Binder Variants Against a Streptococcus PaaI Family Thioesterase

The binder covers a surface made of three parts of the target: one face of a helix, the exposed edge of a beta strand, and the loops beside them. The target is a PaaI family thioesterase from Streptococcus, a member of an enzyme family that cleaves thioester bonds. The strand edge offers backbone groups that a binder strand can pair with, the helix offers an aromatic side chain and small glycines, and the loops add histidine, tyrosine and lysine side chains. All structures and all binding outcomes described here are computed, and none has been measured.

Target sequence: MKDLKLTQIVAFDNAIIEEVGEGHVLVSTVVGQQSLNIYGHAHGGYLFTLCDEVSGLTAMTVGCDTVTIQSNINYLKAAKVGQKLWIQSNMLHNGRTTKVIEVTIKNEGANLLVKGTFTMFVTGLRDSKEDEV
Starting binder sequence: GRRRRTDRFTRDFTLFLRAGNGDLFYQLMKAASADDPPLDDDATVNVNVNLLPVELDDDGSILYLVTATITETRRRR

Predicted structure:
């Protein structure tokens, strides 16, 4: 499996890639003060970006660089400051030009907080022996 | 007992955004949801986003046309 890294933004300072396999990634993080909306809950944009980042990492596990072209996400239950979140991905479709990836966010009680589906468009292959252009 | 009712509120957003993939989503969601509706036991939120690259600049940056639909569904008592 190739080395994977999350994008360096302040919201992800404490995020940890816990597990990596072909077509799946597990990330953990703790909701920080800078990631809250005006109601004191994790901001929807923060949760969205976590799912989008994990989707991109998941595409990398099958050798592809991608960009997101479509997503649908459901916010089902609030994530609160200080909660530990688990972001789990699963590749549903591994096409040559298009990947479809499901991502969930759960809290420590295994409650489903967020469910998203991301459509990724392949822009290139990661460095490998097969990619000899 | 009273019949359960559901309220549904939808907002659409269209904007041009120059950013990387993950940063683009973060900026879009922050701009579109500045006052993010609270999630409580009676509400859920759905977001659908489409991103179209419309311009590639000489420095390699990409301008996206982004459309998003944000729908809140709330149960009434």
């Amino acid at each position: 499996m190739k080395d994977l890294k999350l994008t360096q933004i302040v919201a992800f300072d404490n995020a940890i890639i816990e597990e990596v396999g072909e077509g799946h990634v597990l990330v953990s993080t703790v909701v920080g003060q800078q990631s809250l909306n005006i109601y004191g809950h994790a901001h929807g944009g923060y949760l969205f970006t976590l799912c989008d980042e994990v989707s991109g990492l998941t595409a990398m596990t099958v050798g592809c660089d991608t960009v997101t072209i479509q997503s649908n996400i459901n916010y089902l239950k609030a994530a609160k400051v200080g909660q530990k979140l688990w972001i789990q991905s699963n590749m549903l479709h591994n096409g040559r030009t298009t990947k479809v990836i499901e991502v969930t966010i759960k809290n420590e009680g295994a409650n489903l907080l967020v469910k998203g589906t991301f459509t990724m468009f392949v822009t290139g292959l990661r460095d490998s022996k097969e990619d000899e252009v | 007992g009273r019949r359960r009712r559901t309220d549904r509120f939808t907002r659409d957003f269209t904007l041009f955004l120059r950013a990387g993939n993950g940063d683009l989503f973060y900026q879009l969601m922050k701009a579109a949801s500045a006052d993010d509706p609270p999630l409580d036991d009676d509400a859920t939120v759905n977001v659908n986003v489409n991103l179209l690259p419309v311009e590639l600049d000489d420095d390699g940056s990409i301008l996206y046309l982004v459309t998003a639909t944000i729908t809140e569904t709330r149960r009434r008592r």

The starting binder is a 77-residue minibinder. Its strand 2 runs along target residues Ile69 to Tyr75, with backbone hydrogen bonds from binder Val45, Val47, Val49 and Leu51. Binder Asn46 adds side-chain hydrogen bonds to target Asn72 and Asn74. Helix 1 places Phe25, Tyr26 and Met29 against the target helix around Phe48, and a loop carries Asp36, Pro38 and Leu39 to target His43, Tyr39 and Tyr75. This design is the first baseline, and each variant below is compared with the baseline of its moment.

1. Variant 1 makes one change, Val47Trp, in the middle of strand 2. It is predicted to improve binding and becomes the baseline. Val47 touches target Ile73 and Tyr75 and pairs with Ile73 through the backbone. Trp47 keeps all of this and also reaches Gly44, Gly45 and Phe48 on the target helix. The larger aromatic side chain probably helps by covering more nonpolar surface.

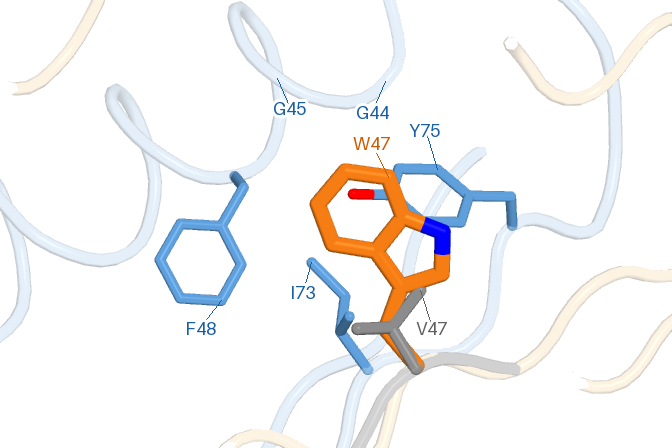
Close-up of Val47Trp with target residues Gly44, Gly45, Phe48, Ile73 and Tyr75; the old side chain is gray, the new one orange and the target blue. Each close-up shows one of several predicted models, with close polar atoms joined by dashes; the text goes by what most predictions agree on, which may be fewer bonds.

2. Variant 2 carries Pro38Asp, in the loop between helix 1 and strand 2. The change is predicted to be harmless, and the baseline stays as it is. Pro38 rests against target Tyr39, and Asp38 does the same. Nearby, binder Asp40 gains a hydrogen bond to target His41, while Trp47 loses its contact with Gly45. The small gain and the small loss may offset each other.

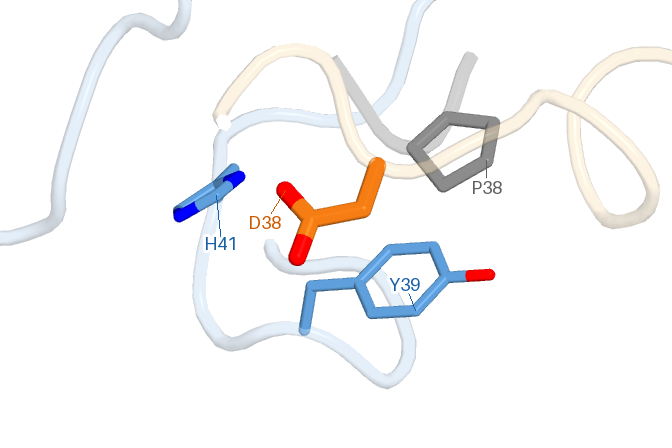
Close-up of Pro38Asp with target residues Tyr39 and His41.

3. Variant 3 combines Asp36Asn in the loop, Trp47Val in strand 2 and Pro53Leu near the end of that strand. Together they are predicted to impair binding, so the baseline is kept. Asp36 hydrogen-bonds to target Asn37, His43 and the backbone of Gly44; Asn36 has only slight contact with Asn37 and Tyr39. Val47 keeps the backbone pairing with Ile73 but gives up the target helix. Neither Pro53 nor Leu53 has a steady contact. The lost polar and aromatic contacts are a plausible cause, but this variant alone cannot divide the blame.

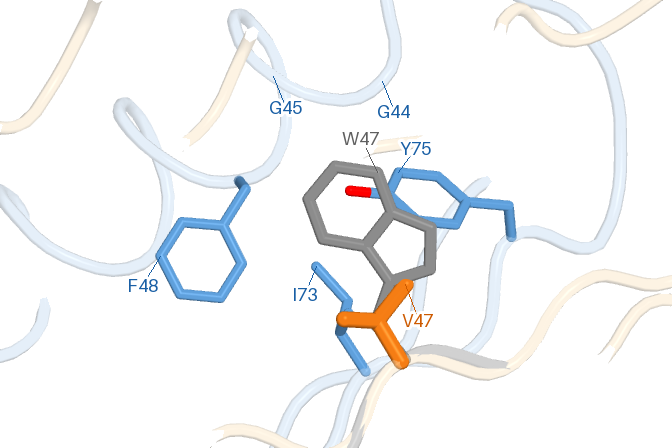
Close-up of Trp47Val with target residues Gly44, Gly45, Phe48, Ile73 and Tyr75.

4. Variant 4 pairs Asp23Glu, in the loop before helix 1, with Ser33Gly, in the loop after it. No real difference in binding is predicted, and the baseline is unchanged. Glu23 keeps the contact that Asp23 has with target Ile9, and it also keeps the negative charge. Ser33 only grazes His43 and Gly45, so Gly33 has little to lose. Both positions appear to lie at the margin of the interface.

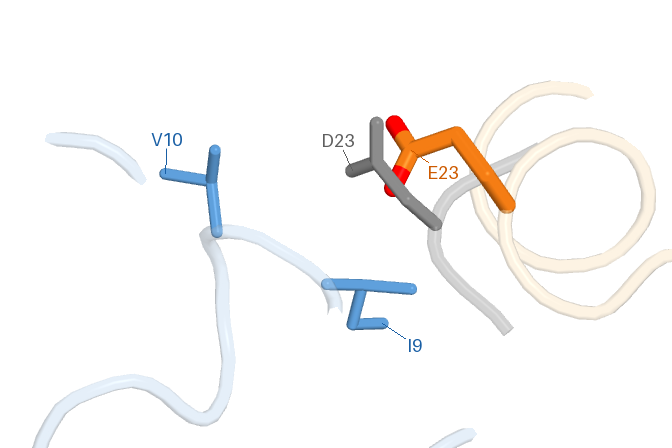
Close-up of Asp23Glu with target residues Ile9 and Val10.

5. Variant 5 joins Tyr26Arg in helix 1 to Trp47Val in strand 2. The pair is expected to bind about as well as the baseline, which stays in place. Tyr26 lies against target Ala11, Tyr46 and Thr49, whereas Arg26 has only a slight contact with Gly45. Val47 again loses the target helix and keeps its pairing with Ile73. The binder also shifts on the surface: Phe25 now meets Gly44 and Gly45, and Asp41 hydrogen-bonds to the backbone of Ala78. These new contacts may make up for the lost ones.

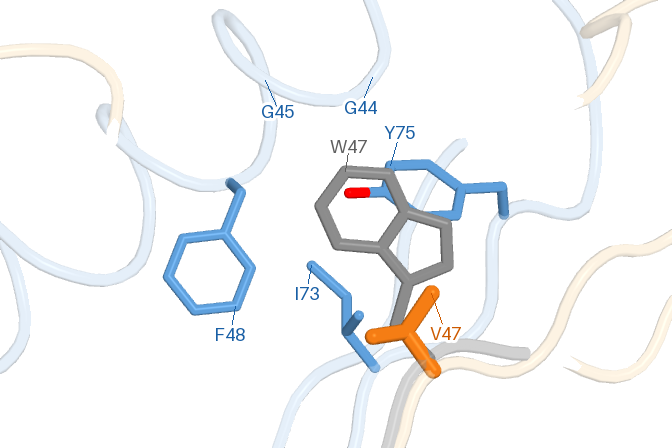
Close-up of Trp47Val, from the variant that also carries Tyr26Arg, with target residues Gly44, Gly45, Phe48, Ile73 and Tyr75.

6. Variant 6 has the single change Ser33Asn, in the loop after helix 1. It is predicted to be harmless but no better, and the baseline holds. Where Ser33 only grazes target His43 and Gly45, Asn33 lies against His43 and forms a hydrogen bond to it through its own backbone. The extra contact does not register as a predicted gain, perhaps because it sits at the rim.

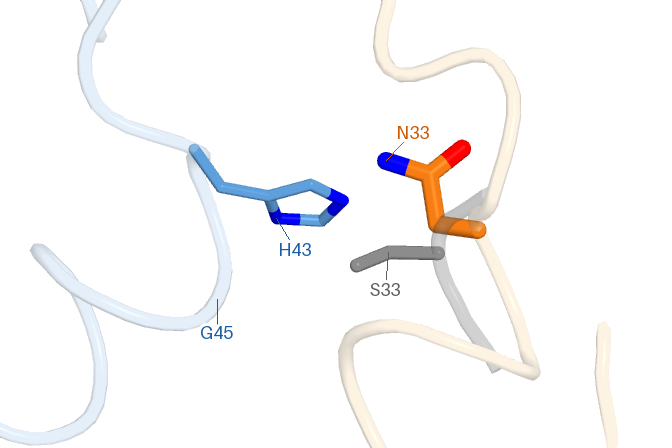
Close-up of Ser33Asn with target residues His43 and Gly45.

7. Variant 7 changes Val49Tyr, in strand 2 where the strand passes the target helix. The change is predicted to be harmful and is not carried forward. Tyr49 keeps both contacts of Val49, the one with target Phe48 and the backbone pairing with Ser71. What disappears is the contact between neighbouring Trp47 and Phe48. A likely reading is that the bulkier tyrosine competes with the tryptophan for the same aromatic ring.

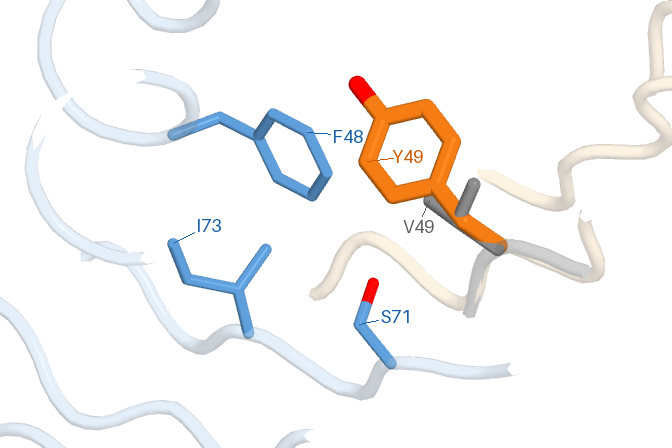
Close-up of Val49Tyr with target residues Phe48, Ser71 and Ile73.

8. Variant 8 brings together Asp36Asn in the loop and Trp47Val in strand 2, without any change at position 53. It is predicted to be neutral, and the baseline remains. The contact losses match those of variant 3: Asn36 gives up the hydrogen bonds to Asn37, His43 and Gly44, and Val47 gives up the target helix. Since variant 3 differs only by also having Leu53, the comparison points to Pro53Leu as the harmful part there, at least in that background. The contacts do not show why.

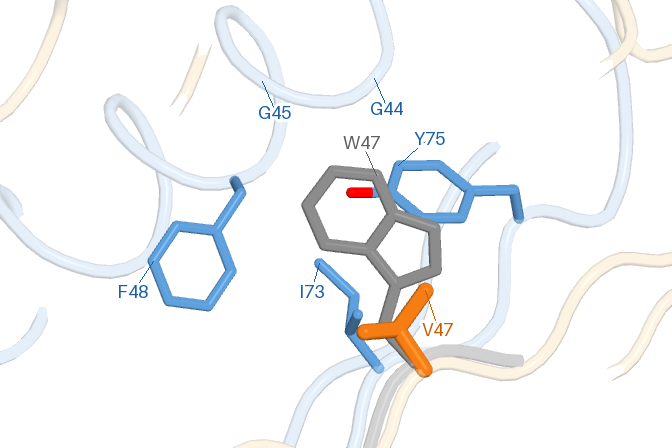
Close-up of Trp47Val, from the variant that also carries Asp36Asn, with target residues Gly44, Gly45, Phe48, Ile73 and Tyr75.

9. Variant 9 tests Pro37Gln, in the loop that leads into strand 2. Neither a gain nor a loss is predicted, and the baseline carries on. Pro37 has only a slight contact with target Asn37, while Gln37 reaches Tyr75. The binder shifts as well: Asn21 meets Thr7 and Leu24 meets Phe48 and Asp52, but Phe25 leaves Phe48, Pro38 leaves Tyr39 and Leu39 leaves Tyr75. Contacts are exchanged more than added, which fits the flat result.

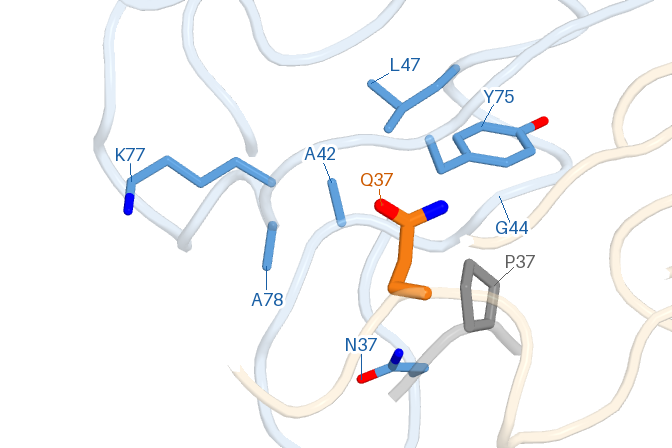
Close-up of Pro37Gln with target residues Asn37, Ala42, Gly44, Leu47, Tyr75, Lys77 and Ala78.

10. Variant 10 contains Asn50Arg and Leu51Phe in strand 2, with Ile62Thr in strand 3. The trio is predicted to be harmless, leaving the baseline as it was. Arg50 has the same slight contact with target Ile69 and Gln70 as Asn50. Phe51 keeps Thr68, Ile69 and the backbone pairing with Ile69, and adds Phe48. Thr62 loses a slight contact with Val67. The added aromatic contact does not lift the prediction, and the trio does not show whether another change offsets it.

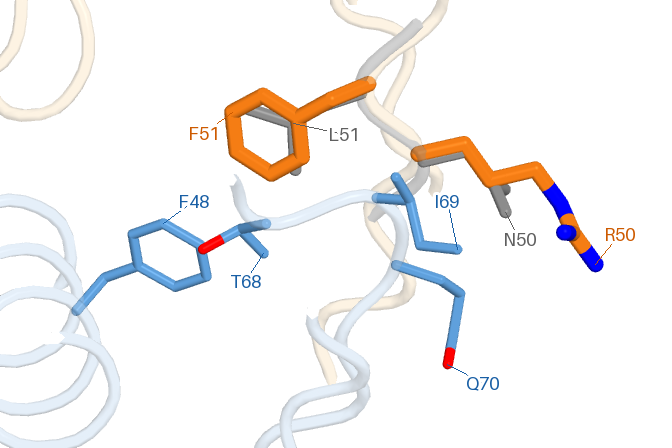
Close-up of Leu51Phe and Asn50Arg with target residues Phe48, Thr68, Ile69 and Gln70.

11. Variant 11 unites Asp36Thr and Leu39Glu, both in the loop, with Trp47Phe in strand 2. It is expected to be a weaker binder, and the baseline stands. Thr36 keeps only the hydrogen bond to target Asn37. Leu39 rests on Tyr75, Lys77 and Ala78, but Glu39 leaves them for His41. Phe47 holds Phe48 and Ile73 and loses Gly44, Gly45 and Tyr75. Trading a nonpolar leucine for a charged glutamate may contribute, though the three effects cannot be separated.

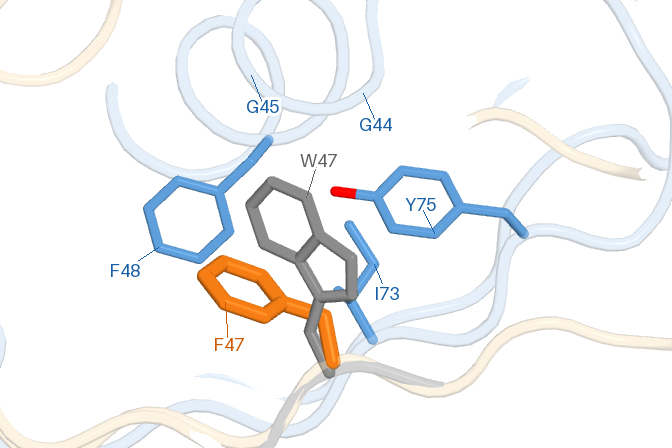
Close-up of Trp47Phe with target residues Gly44, Gly45, Phe48, Ile73 and Tyr75.

12. Variant 12 changes Asp36Phe alone, in the loop. The change is predicted to be harmless, and the baseline is retained. Asp36 hydrogen-bonds to target Asn37, His43 and the backbone of Gly44, yet Phe36 has no steady contact at all, and binder Leu39 also leaves Ala78. The contacts would suggest a loss, so they do not explain this result. The hydrogen bonds of Asp36 may simply count for little in the prediction.

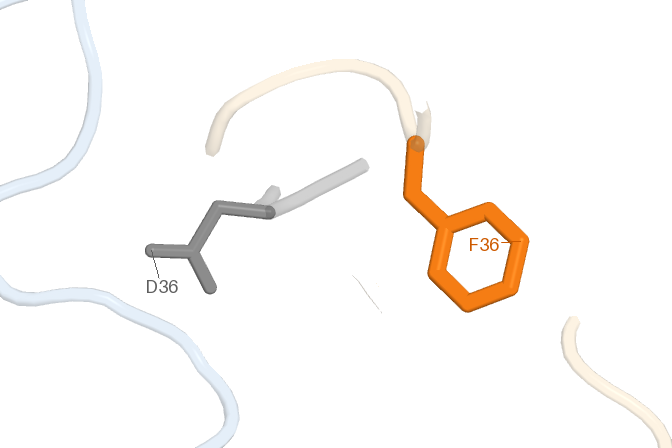
Close-up of Asp36Phe, with the old binder laid onto the new pose; no target residue is close enough to be drawn.

13. Variant 13 places Asn21Pro in the loop before helix 1 and Pro53Arg near the end of strand 2. A loss is predicted, and the baseline does not move. None of the four side chains, old or new, has a steady contact with the target, and no other contact changes. The interface therefore offers no explanation, and the pair does not show which change matters.

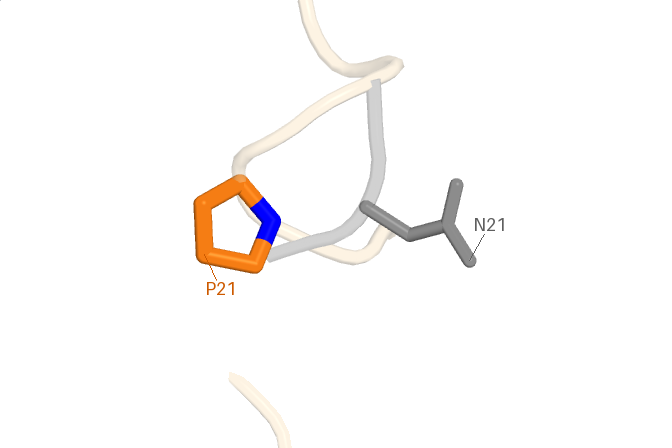
Close-up of Asn21Pro, with the old binder laid onto the new pose; no target residue is close enough to be drawn.

14. Variant 14 takes Leu51Phe by itself, in strand 2. Predicted binding is essentially unchanged, and so is the baseline. Phe51 retains target Thr68, Ile69 and the backbone pairing with Ile69, and again adds Phe48. Both side chains are nonpolar and suit this patch, which may be why the exchange is tolerated.

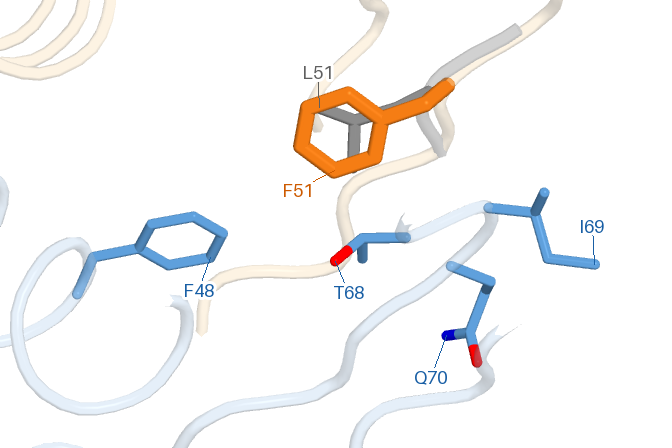
Close-up of Leu51Phe with target residues Phe48, Thr68, Ile69 and Gln70.

15. Variant 15 swaps Met29Leu, in helix 1 facing the target helix. It is predicted to be neutral and does not replace the baseline. Met29 touches target Phe48; Leu29 touches Phe48 and Gly45. The two side chains are similar in size and both nonpolar, so a small effect is reasonable.

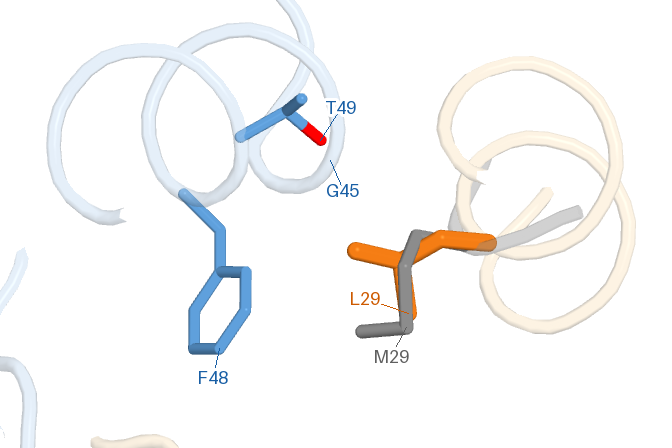
Close-up of Met29Leu with target residues Gly45, Phe48 and Thr49.

16. Variant 16 has Ser33Thr, in the loop after helix 1. This too is predicted to be harmless, with the baseline kept. Thr33 forms a hydrogen bond to target His43, where Ser33 has only a slight contact. As with Asn33, a new polar contact at this edge brings no predicted gain.

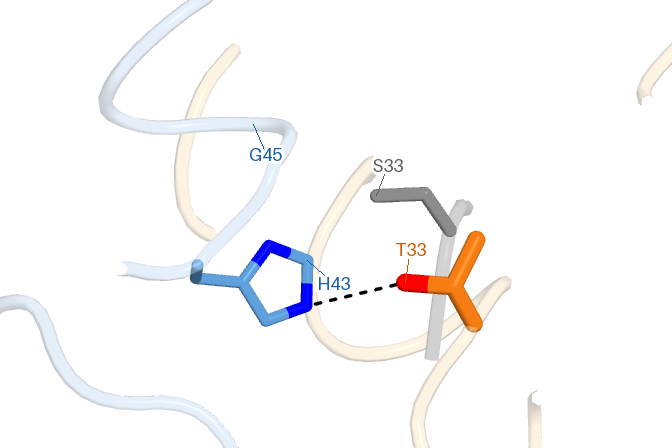
Close-up of Ser33Thr with target residues His43 and Gly45.

17. Variant 17 couples Tyr26Met in helix 1 with Pro37Leu in the loop. The pair is predicted to improve binding and becomes the baseline. Met26 keeps target Ala11, Tyr46 and Thr49 and adds Ile9. Leu37 reaches Gly44 and Tyr75, where Pro37 only grazes Asn37. In the same loop, Asp35 now meets Ile38, and the backbone of Asp36 hydrogen-bonds to Asn37. Added nonpolar contact is a likely reason, but the two changes are not tested apart.

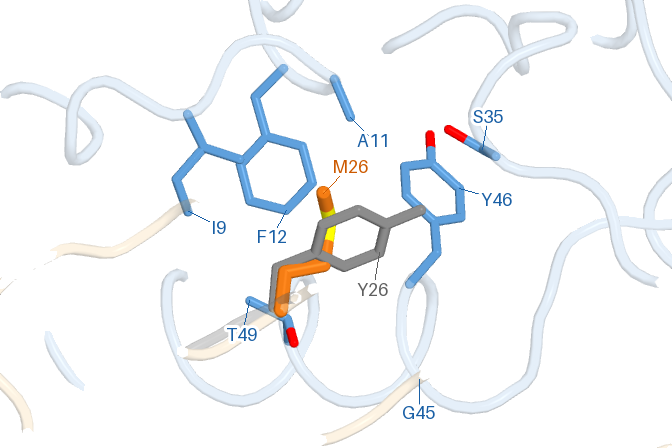
Close-up of Tyr26Met with target residues Ile9, Ala11, Phe12, Ser35, Gly45, Tyr46 and Thr49.

18. Variant 18 merges Pro38Asp in the loop with Trp47Val and Pro53Leu in strand 2. It is expected to be a stronger binder than the baseline and takes its place. Asp38 still rests on target Tyr39. Val47 keeps Phe48, Tyr75 and the backbone pairing with Ile73, while losing Gly44 and Gly45. Leu53 now touches Val67, which Pro53 does not. The binder shifts, bringing Met26 to Gly45, Met29 to Gly44 and Phe25 to Asp52. The nonpolar contact of Leu53 may help, but the three changes share the credit.

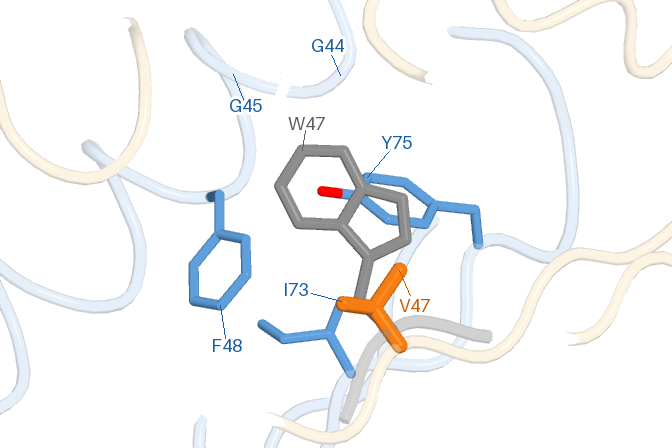
Close-up of Trp47Val, from the variant that also carries Pro38Asp and Pro53Leu, with target residues Gly44, Gly45, Phe48, Ile73 and Tyr75.

Variant 18 is the best design overall, with a large predicted gain over the starting binder. It differs from the start by Tyr26Met, Pro37Leu, Pro38Asp and Pro53Leu; position 47 is valine again.

Final binder sequence: GRRRRTDRFTRDFTLFLRAGNGDLFMQLMKAASADDLDLDDDATVNVNVNLLLVELDDDGSILYLVTATITETRRRR

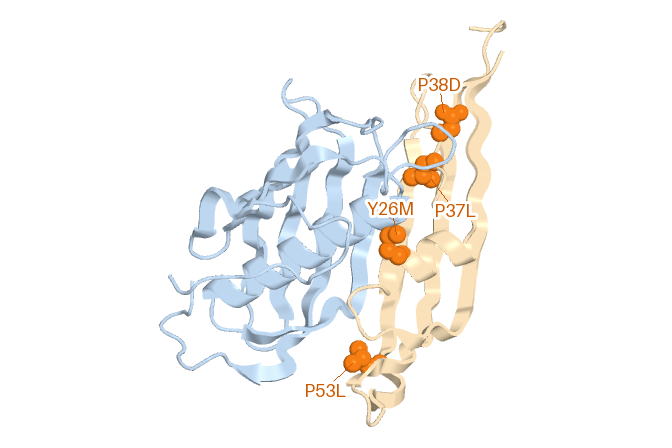
The whole final complex, with the target pale blue, the binder pale orange and the side chains that differ from the start shown as orange spheres.

What this target wants from a binder, as far as the predictions go, is first a strand along its exposed edge. Binder positions 45, 47, 49 and 51 pair with target Tyr75, Ile73, Ser71 and Ile69, and Asn46 adds polar contacts with Asn72 and Asn74. Nonpolar side chains suit this strand. Position 49 favors a compact valine over tyrosine, and position 51 accepts leucine or phenylalanine. At position 47, tryptophan helps in the starting design, yet valine serves in the final one, so the best size there depends on the surroundings.

Against the target helix, the predictions favor nonpolar residues at 25, 26 and 29. Methionine at 26 and leucine at 37 arrive together in a predicted gain, so their separate worth is unknown. Leucine at 39 covers Tyr75, Lys77 and Ala78, and a glutamate there is best avoided, with the caution that it is tested only alongside other changes. Position 38 takes proline or aspartate, position 33 tolerates several small or polar residues, and the hydrogen bonds of Asp36 seem dispensable in the backgrounds tested.

Position 53 calls for the most care. Leucine there accompanies a predicted loss in one background and a predicted gain in another, where it reaches Val67. Arginine at 53 and proline at 21 appear only together, in a predicted loss, and are poor first choices. The broader lesson is that new contacts at the rim often bring no predicted benefit, and that a side chain is best judged again whenever its neighbours change.